Client: A tryptophan sits on a strand of this site, amid loops rich in phenylalanine. The target is a bacterial DUF2237 domain-containing protein.

Target sequence: MEKEAAVNVMGGALAACSNDPKTGFFRDGHCNTCAEDHGSHTVCAIMTVEFLAYSKYVGNDLSTPLPAFFFPGLKAGDRWCLCATRFLQAAEEGCGPGVDLEATHRRALEVVPIKVLQAHAAPAST

Starting minibinder, 80 residues: QKQFDLDSLSDRLNIMLYGFDVLIEKGKLDEKEAKDVYESMVKLIKENEELIKDTNLGENYLKMAKESYEKVLELIKKRQ

The two are predicted to dock like this:
Amino acid sequence: MEKEAAVNVMGGALAACSNDPKTGFFRDGHCNTCAEDHGSHTVCAIMTVEFLAYSKYVGNDLSTPLPAFFFPGLKAGDRWCLCATRFLQAAEEGCGPGVDLEATHRRALEVVPIKVLQAHAAPAST
Amino acid sequence: QKQFDLDSLSDRLNIMLYGFDVLIEKGKLDEKEAKDVYESMVKLIKENEELIKDTNLGENYLKMAKESYEKVLELIKKRQ
């Protein structure tokens, strides 16, 4: 599988999303993608309590621990390369998580309008 | 609905693959646990055969699971 160019939604170099938890379709800490990434794991989402509850309710449970796979469950503040359609689903219901635009791959724009991503952009680090 | 089901399946499989990464990174090189993760992934892919039949999702995740499993086994042999 060949990675698409590592370019974020702003045209810059794709920033790291998270190494703890380690995330990404390629498990490389970045929201890299390829043609074979059918889930489009391109949105670097910043988890909120509201999104995690919504995601569990609609069948994309990211918060329940999976001890057999050493997955503790995501919690608020964790970053995750979220499937672009799952981000859009949550955003349309008012439950969208935060977004790190620098770490969000430009291929996310095939699914999510830039204005929707920008509306969820995390404020600059304080 | 089919895209959402594919999304949920791919997220679950990615989480299972992270199980291998934890085994490798934290030095928990247990052959039984690695086999259990691998077999869980194979089972999940087979259970969703109809959902994924028109995609290469199953082939890609099976390849990644096999590569990860073989890496754990290789590292165990090196420690012995």

How do they meet?

Consultant: Binder helix 1 runs past that tryptophan, the target's Trp80, and makes most of the contacts, while helices 2 and 3 touch target loops. All structures and outcomes here are computed, not measured.

Client: What does D21I do in helix 1?

Consultant: It is expected to hurt. Binder Asp21 forms a salt bridge with target Arg27. Isoleucine rests against target Lys22 and Arg27 but cannot pair with either charge, which probably explains the cost. Asp21 stays.

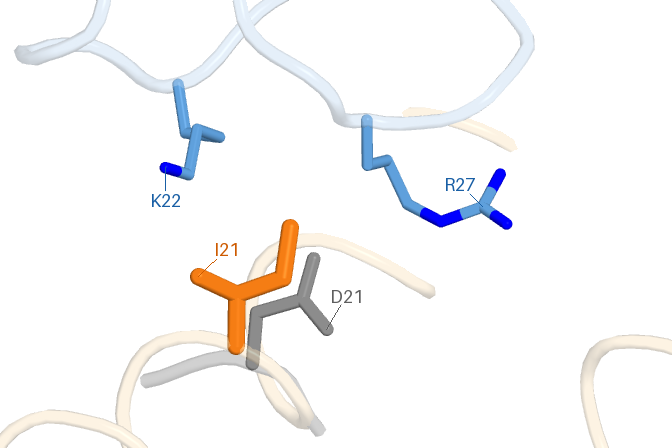
D21I beside target Lys22 and Arg27, with the old side chain gray, the new one orange and target residues blue. Only one of the repeated predictions is pictured each time, with dashes for its possible hydrogen bonds; the text counts only contacts that most of the models share.

Client: And N56Q, in helix 3?

Consultant: That swap is predicted to be tolerated, without a gain, so it isn't kept. Binder Asn56 hydrogen-bonds to target His38, whereas the longer glutamine only grazes it. The bond appears dispensable.

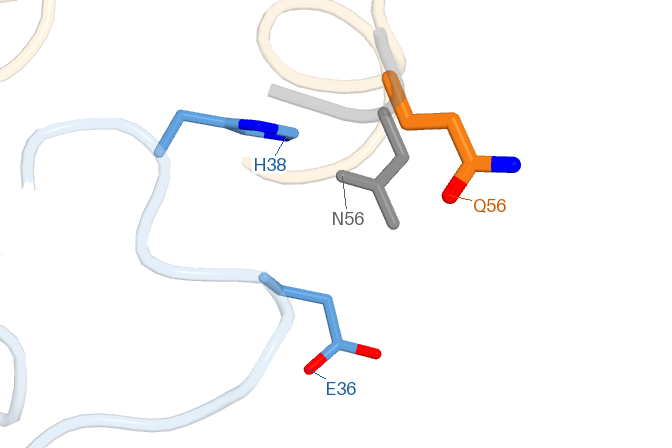
N56Q near target Glu36 and His38.

Client: What about N56L+L57V, in the same helix?

Consultant: The pair is predicted to be harmless but no improvement, and is left out. Binder Leu56 has no stable target partner, while the smaller Val57 still leans on target His38. Again the hydrogen bond from position 56 seems optional.

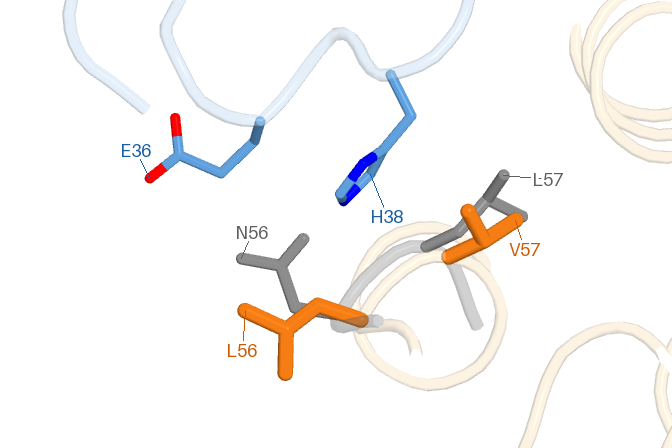
N56L+L57V with target Glu36 and His38.

Client: How does S8K+G19W fare in helix 1?

Consultant: It is predicted to be severely damaging and is dropped. Binder Ser8 hydrogen-bonds to target Arg86 and the Gly59 backbone, and binder Gly19 lies just against target Phe69 and Phe70. The variant cannot be placed reliably, so its contacts are unknown. Lysine might repel the arginine, or tryptophan might crowd the aromatic loop.

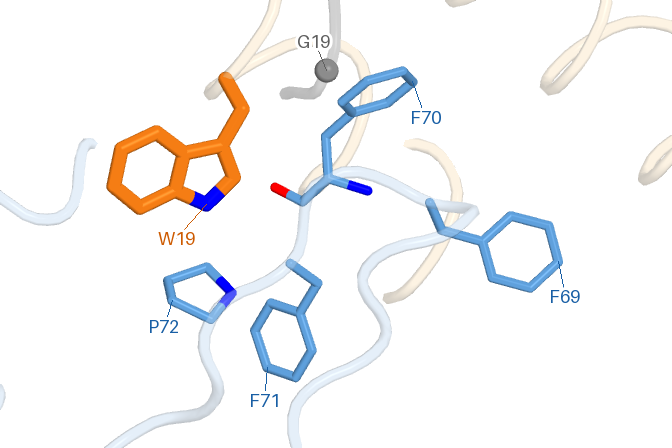
G19W with target Phe69, Phe70, Phe71 and Pro72.

Client: And N14V+L23M, also in helix 1?

Consultant: This variant is expected to help and becomes the working design. Binder position 14 trades a hydrogen bond to target His41 for packing against target Arg27, while methionine keeps leucine's contact with target Phe70. A small nonpolar residue may suit position 14 better than an amide, but neither swap can be credited alone.

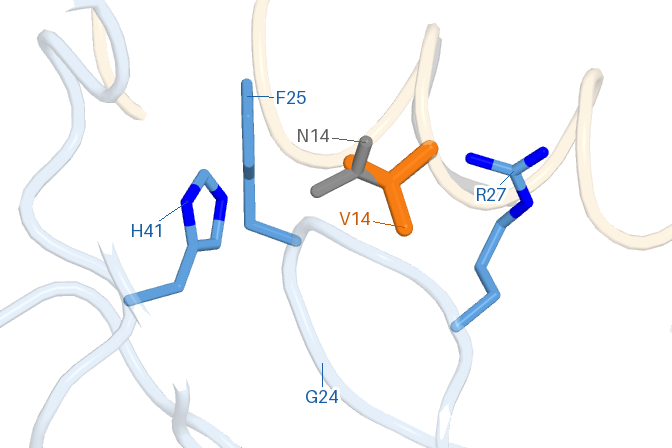
N14V among target Gly24, Phe25, Arg27 and His41.

Client: What comes of L17E+V22D in that helix?

Consultant: They are expected to hurt badly, so neither is kept. Binder Glu17 adds a salt bridge to the packing that leucine has with target Arg27. However, binder Asp22 puts a charge against target Phe70, where valine offers a nonpolar surface. Stripping water from that carboxylate could outweigh the bridge, though losing leucine may matter too.

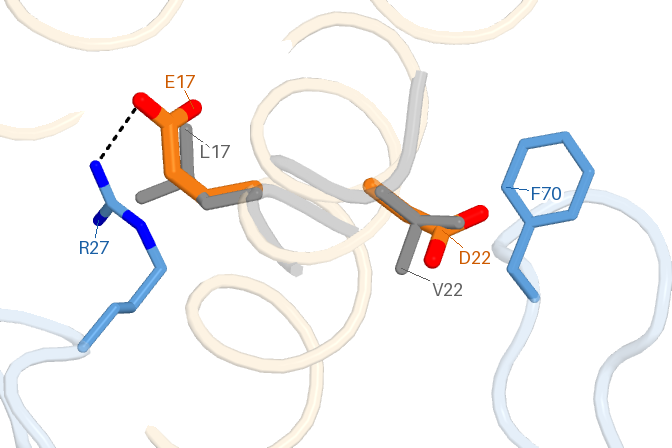
L17E+V22D beside target Arg27 and Phe70.

Client: How about L57M, in helix 3?

Consultant: It is predicted to be advantageous and joins the working design. Both side chains lie against target His38, and binder Ser10 gains a hydrogen bond to target His41. Flexible methionine may fit the histidine ring better than branched leucine or valine.

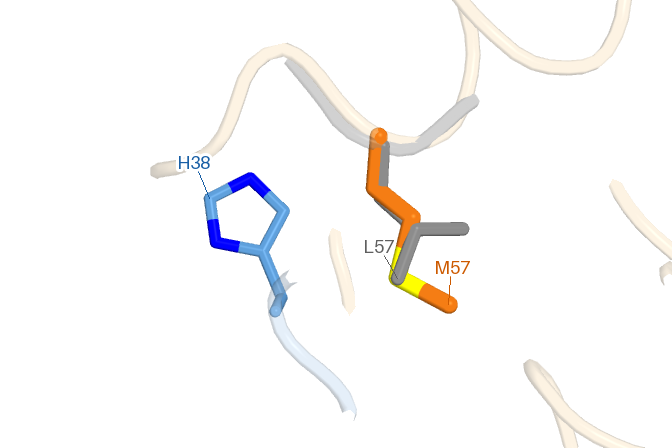
L57M next to target His38.

Client: Does K2R, at the start of helix 1, matter?

Consultant: It is predicted to be neutral. Neither side chain makes lasting contact with the target, and the charge is unchanged. The binder keeps Lys2.

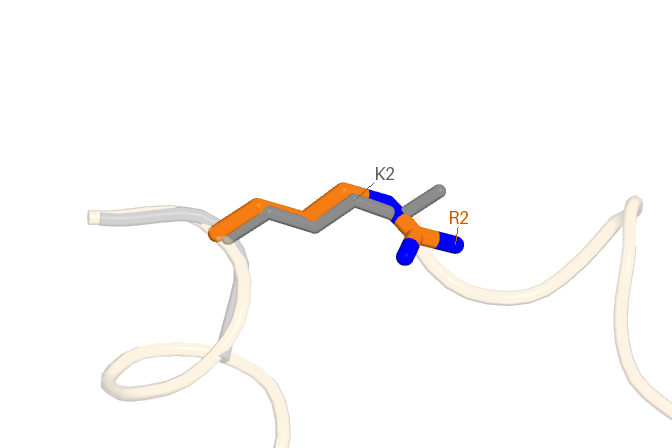
K2R, with no target residue near enough to draw.

Client: And R12M+E25D, further along that helix?

Consultant: Together they are predicted to be tolerated, with no benefit to carry forward. Methionine touches target Leu66 as arginine does, and aspartate preserves glutamate's salt bridge to target Lys22. Each replacement seems able to do the old job.

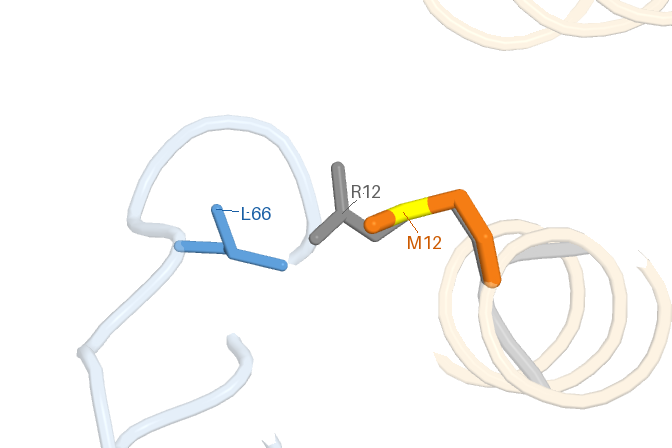
R12M beside target Leu66.

Client: What about N60T, in the binder's helix 3?

Consultant: That is predicted to be helpful, and the working design takes it. Threonine rests on target Met1 and Glu36 just as asparagine does, so the contacts don't explain the gain.

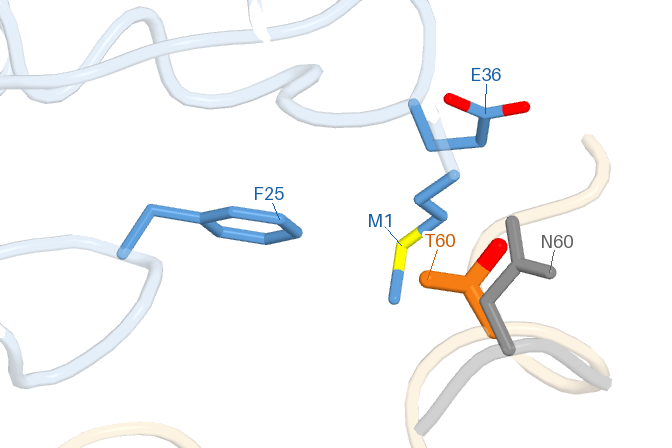
N60T with target Met1, Phe25 and Glu36.

Client: Back in helix 1, what does S8Y+S10T do?

Consultant: The variant is predicted to be harmful and is set aside. Binder position 8 loses its hydrogen bonds to target Gly59 and Arg86, and position 10 loses its bond to target His41. Both replacements merely brush the target. Their extra bulk probably suits these short polar contacts poorly.

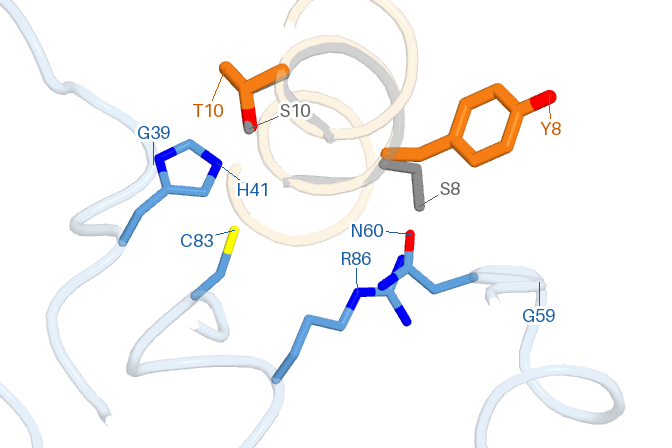
S8Y+S10T near target His41, Gly59, Asn60 and Arg86.

Client: And Q3Y, near that helix's beginning?

Consultant: It is expected neither to help nor to hurt, so glutamine stays. Binder Gln3 hydrogen-bonds to the target's His38 backbone and touches its Thr85, while tyrosine only skims target Gly59. Binder Phe4 loses contacts too, but a new salt bridge from binder Asp5 to target Arg86 may compensate.

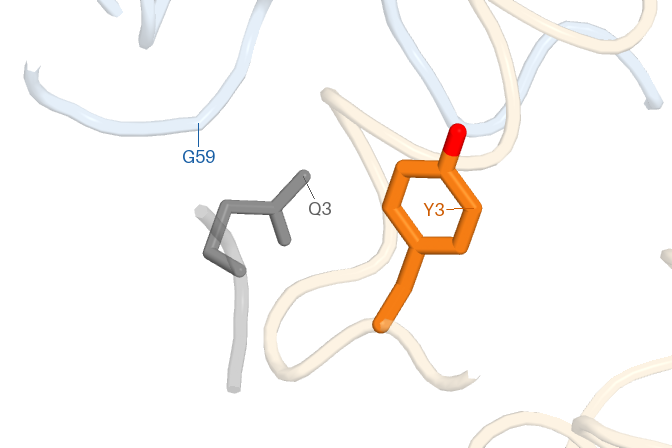
Q3Y near target Gly59, with the old binder laid onto the new pose.

Client: What about D21K+K28G, in helix 1 and the following loop?

Consultant: This pair is predicted to be damaging and isn't adopted. Binder Lys21 forfeits the salt bridge and brings a positive charge beside target Lys22 and Arg27. Glycine removes binder Lys28's contact with target Phe70. Either could contribute, though D21I also points to a preference for an acid at position 21.

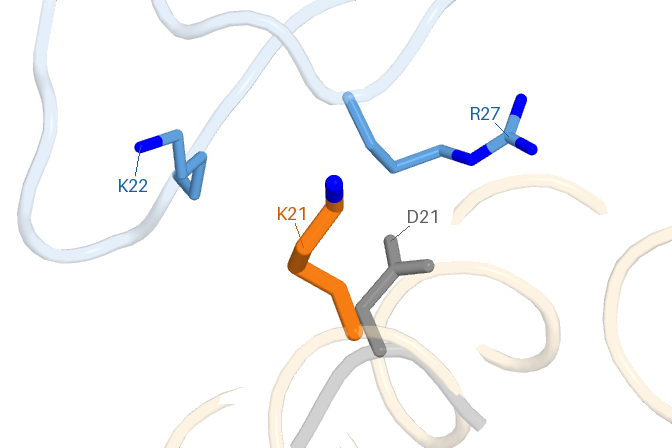
D21K beside target Lys22 and Arg27.

Client: How does S10N+Y61S fare, across helices 1 and 3?

Consultant: It is expected to hurt greatly and is discarded. Binder Asn10 touches target His41 without serine's hydrogen bond, and binder Ser61 loses the packing that tyrosine supplies against target Phe25. Removing that ring plausibly leaves a gap, but the two losses can't be separated.

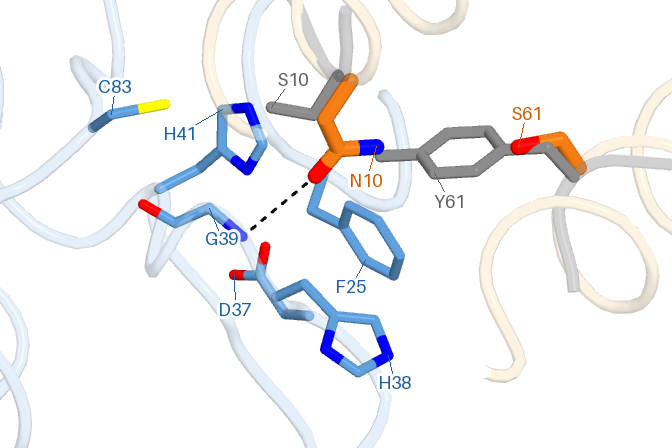
S10N+Y61S with target Phe25, His38 and His41.

Client: And S8D+S68K, in those same helices?

Consultant: The combination is predicted to be advantageous, so both enter the working design. Binder Asp8 replaces serine's hydrogen bonds with a salt bridge to target Arg86 and a hydrogen bond to target Asn60. Binder Lys68 lies along target Arg27, which serine scarcely reaches. Charge pairing at position 8 is an attractive explanation, although lysine's reach may contribute.

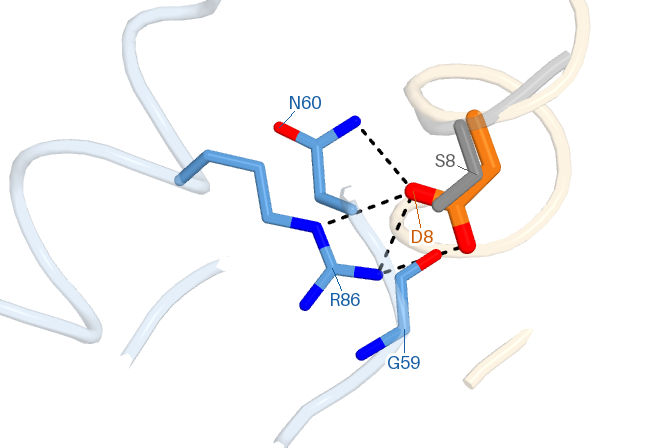
S8D with target Gly59, Asn60 and Arg86.

Client: What does V14E+I15W do in the middle of helix 1?

Consultant: It is predicted to be very harmful, and the working design stands. Binder Val14 by now rests on target Trp80, whereas glutamate forms a salt bridge with target Arg27. Binder Trp15 keeps isoleucine's contacts with target Leu66 and Phe71 and adds Leu62. Despite the new contacts, charge or bulk probably fits this nonpolar patch poorly.

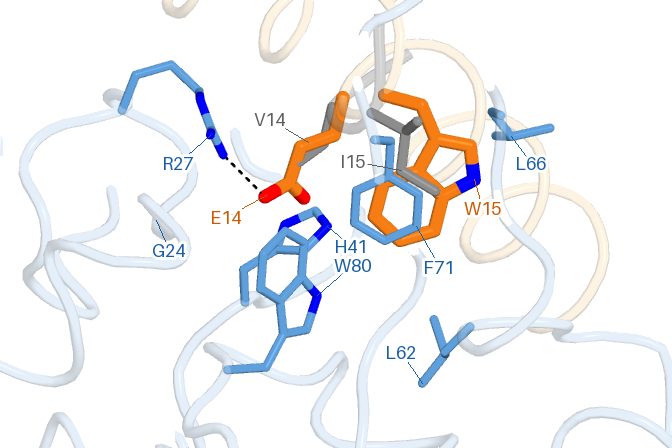
V14E+I15W among target Arg27, Leu62, Leu66, Phe71 and Trp80.

Client: And S10Q+N56Y, in helices 1 and 3?

Consultant: That variant is predicted to be highly damaging and is rejected. Binder Gln10 hydrogen-bonds to target Asp37 and the Gly39 backbone, but only touches His41, serine's bonding partner. Binder Tyr56 gives up the bond to target His38 and hardly meets Glu36. Other swaps at 56 are tolerated, so suspicion falls on position 10, though tyrosine's bulk isn't cleared.

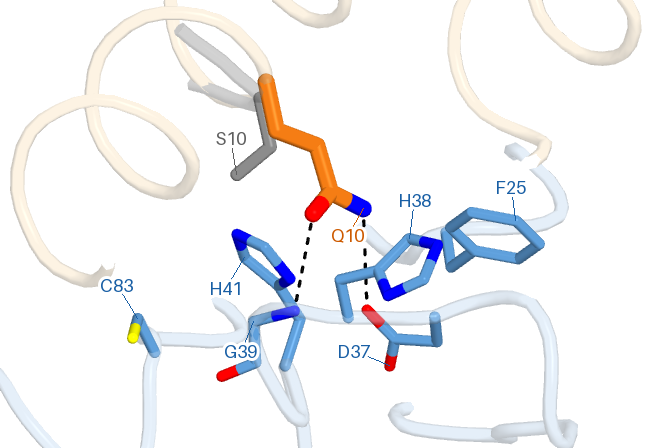
S10Q near target Asp37, Gly39 and His41.

Client: Which design comes out best overall?

Consultant: The one carrying S8D+N14V+L23M+L57M+N60T+S68K. It is predicted to bind far better than the start, with a confidently modelled interface.

Final sequence: QKQFDLDDLSDRLVIMLYGFDVMIEKGKLDEKEAKDVYESMVKLIKENEELIKDTNMGETYLKMAKEKYEKVLELIKKRQ

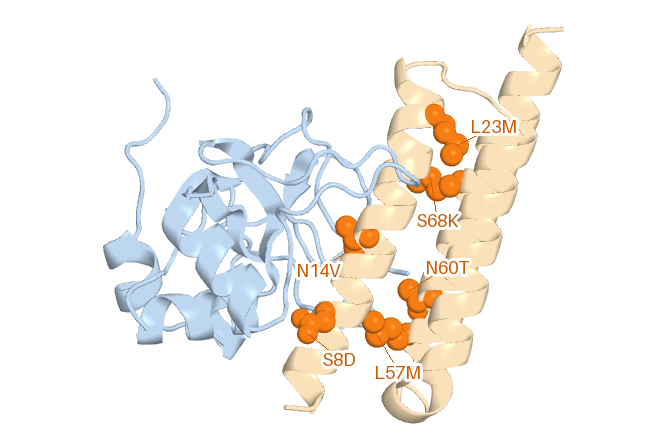
The final complex, with the target pale blue, the binder pale orange and side chains that differ from the start as orange spheres.

Client: So what does this target want from a binder?

Consultant: The predictions favor a nonpolar middle on helix 1. Binder Val14 and Ile15 meet target Trp80, Leu66 and Phe71, while binder Met16, Tyr18, Gly19, Val22 and Met23 line the target's phenylalanine loop. Acids flank that core, with binder Asp8 facing target Arg86, Asp21 facing Arg27, and either acid at 25 facing Lys22. Serine appears to suit binder position 10, bonding to target His41. On helix 3, they favor binder Met57 against target His38, threonine at 60, and probably Tyr61's ring against target Phe25.

They argue against losing the acid at binder position 21. Less certainly, since those swaps come in pairs, they also disfavor charge at 14 or 22, tryptophan at 15 or 19, lysine or tyrosine at 8, and larger residues at 10. An added salt bridge is no guarantee of a predicted gain when the nonpolar core changes with it.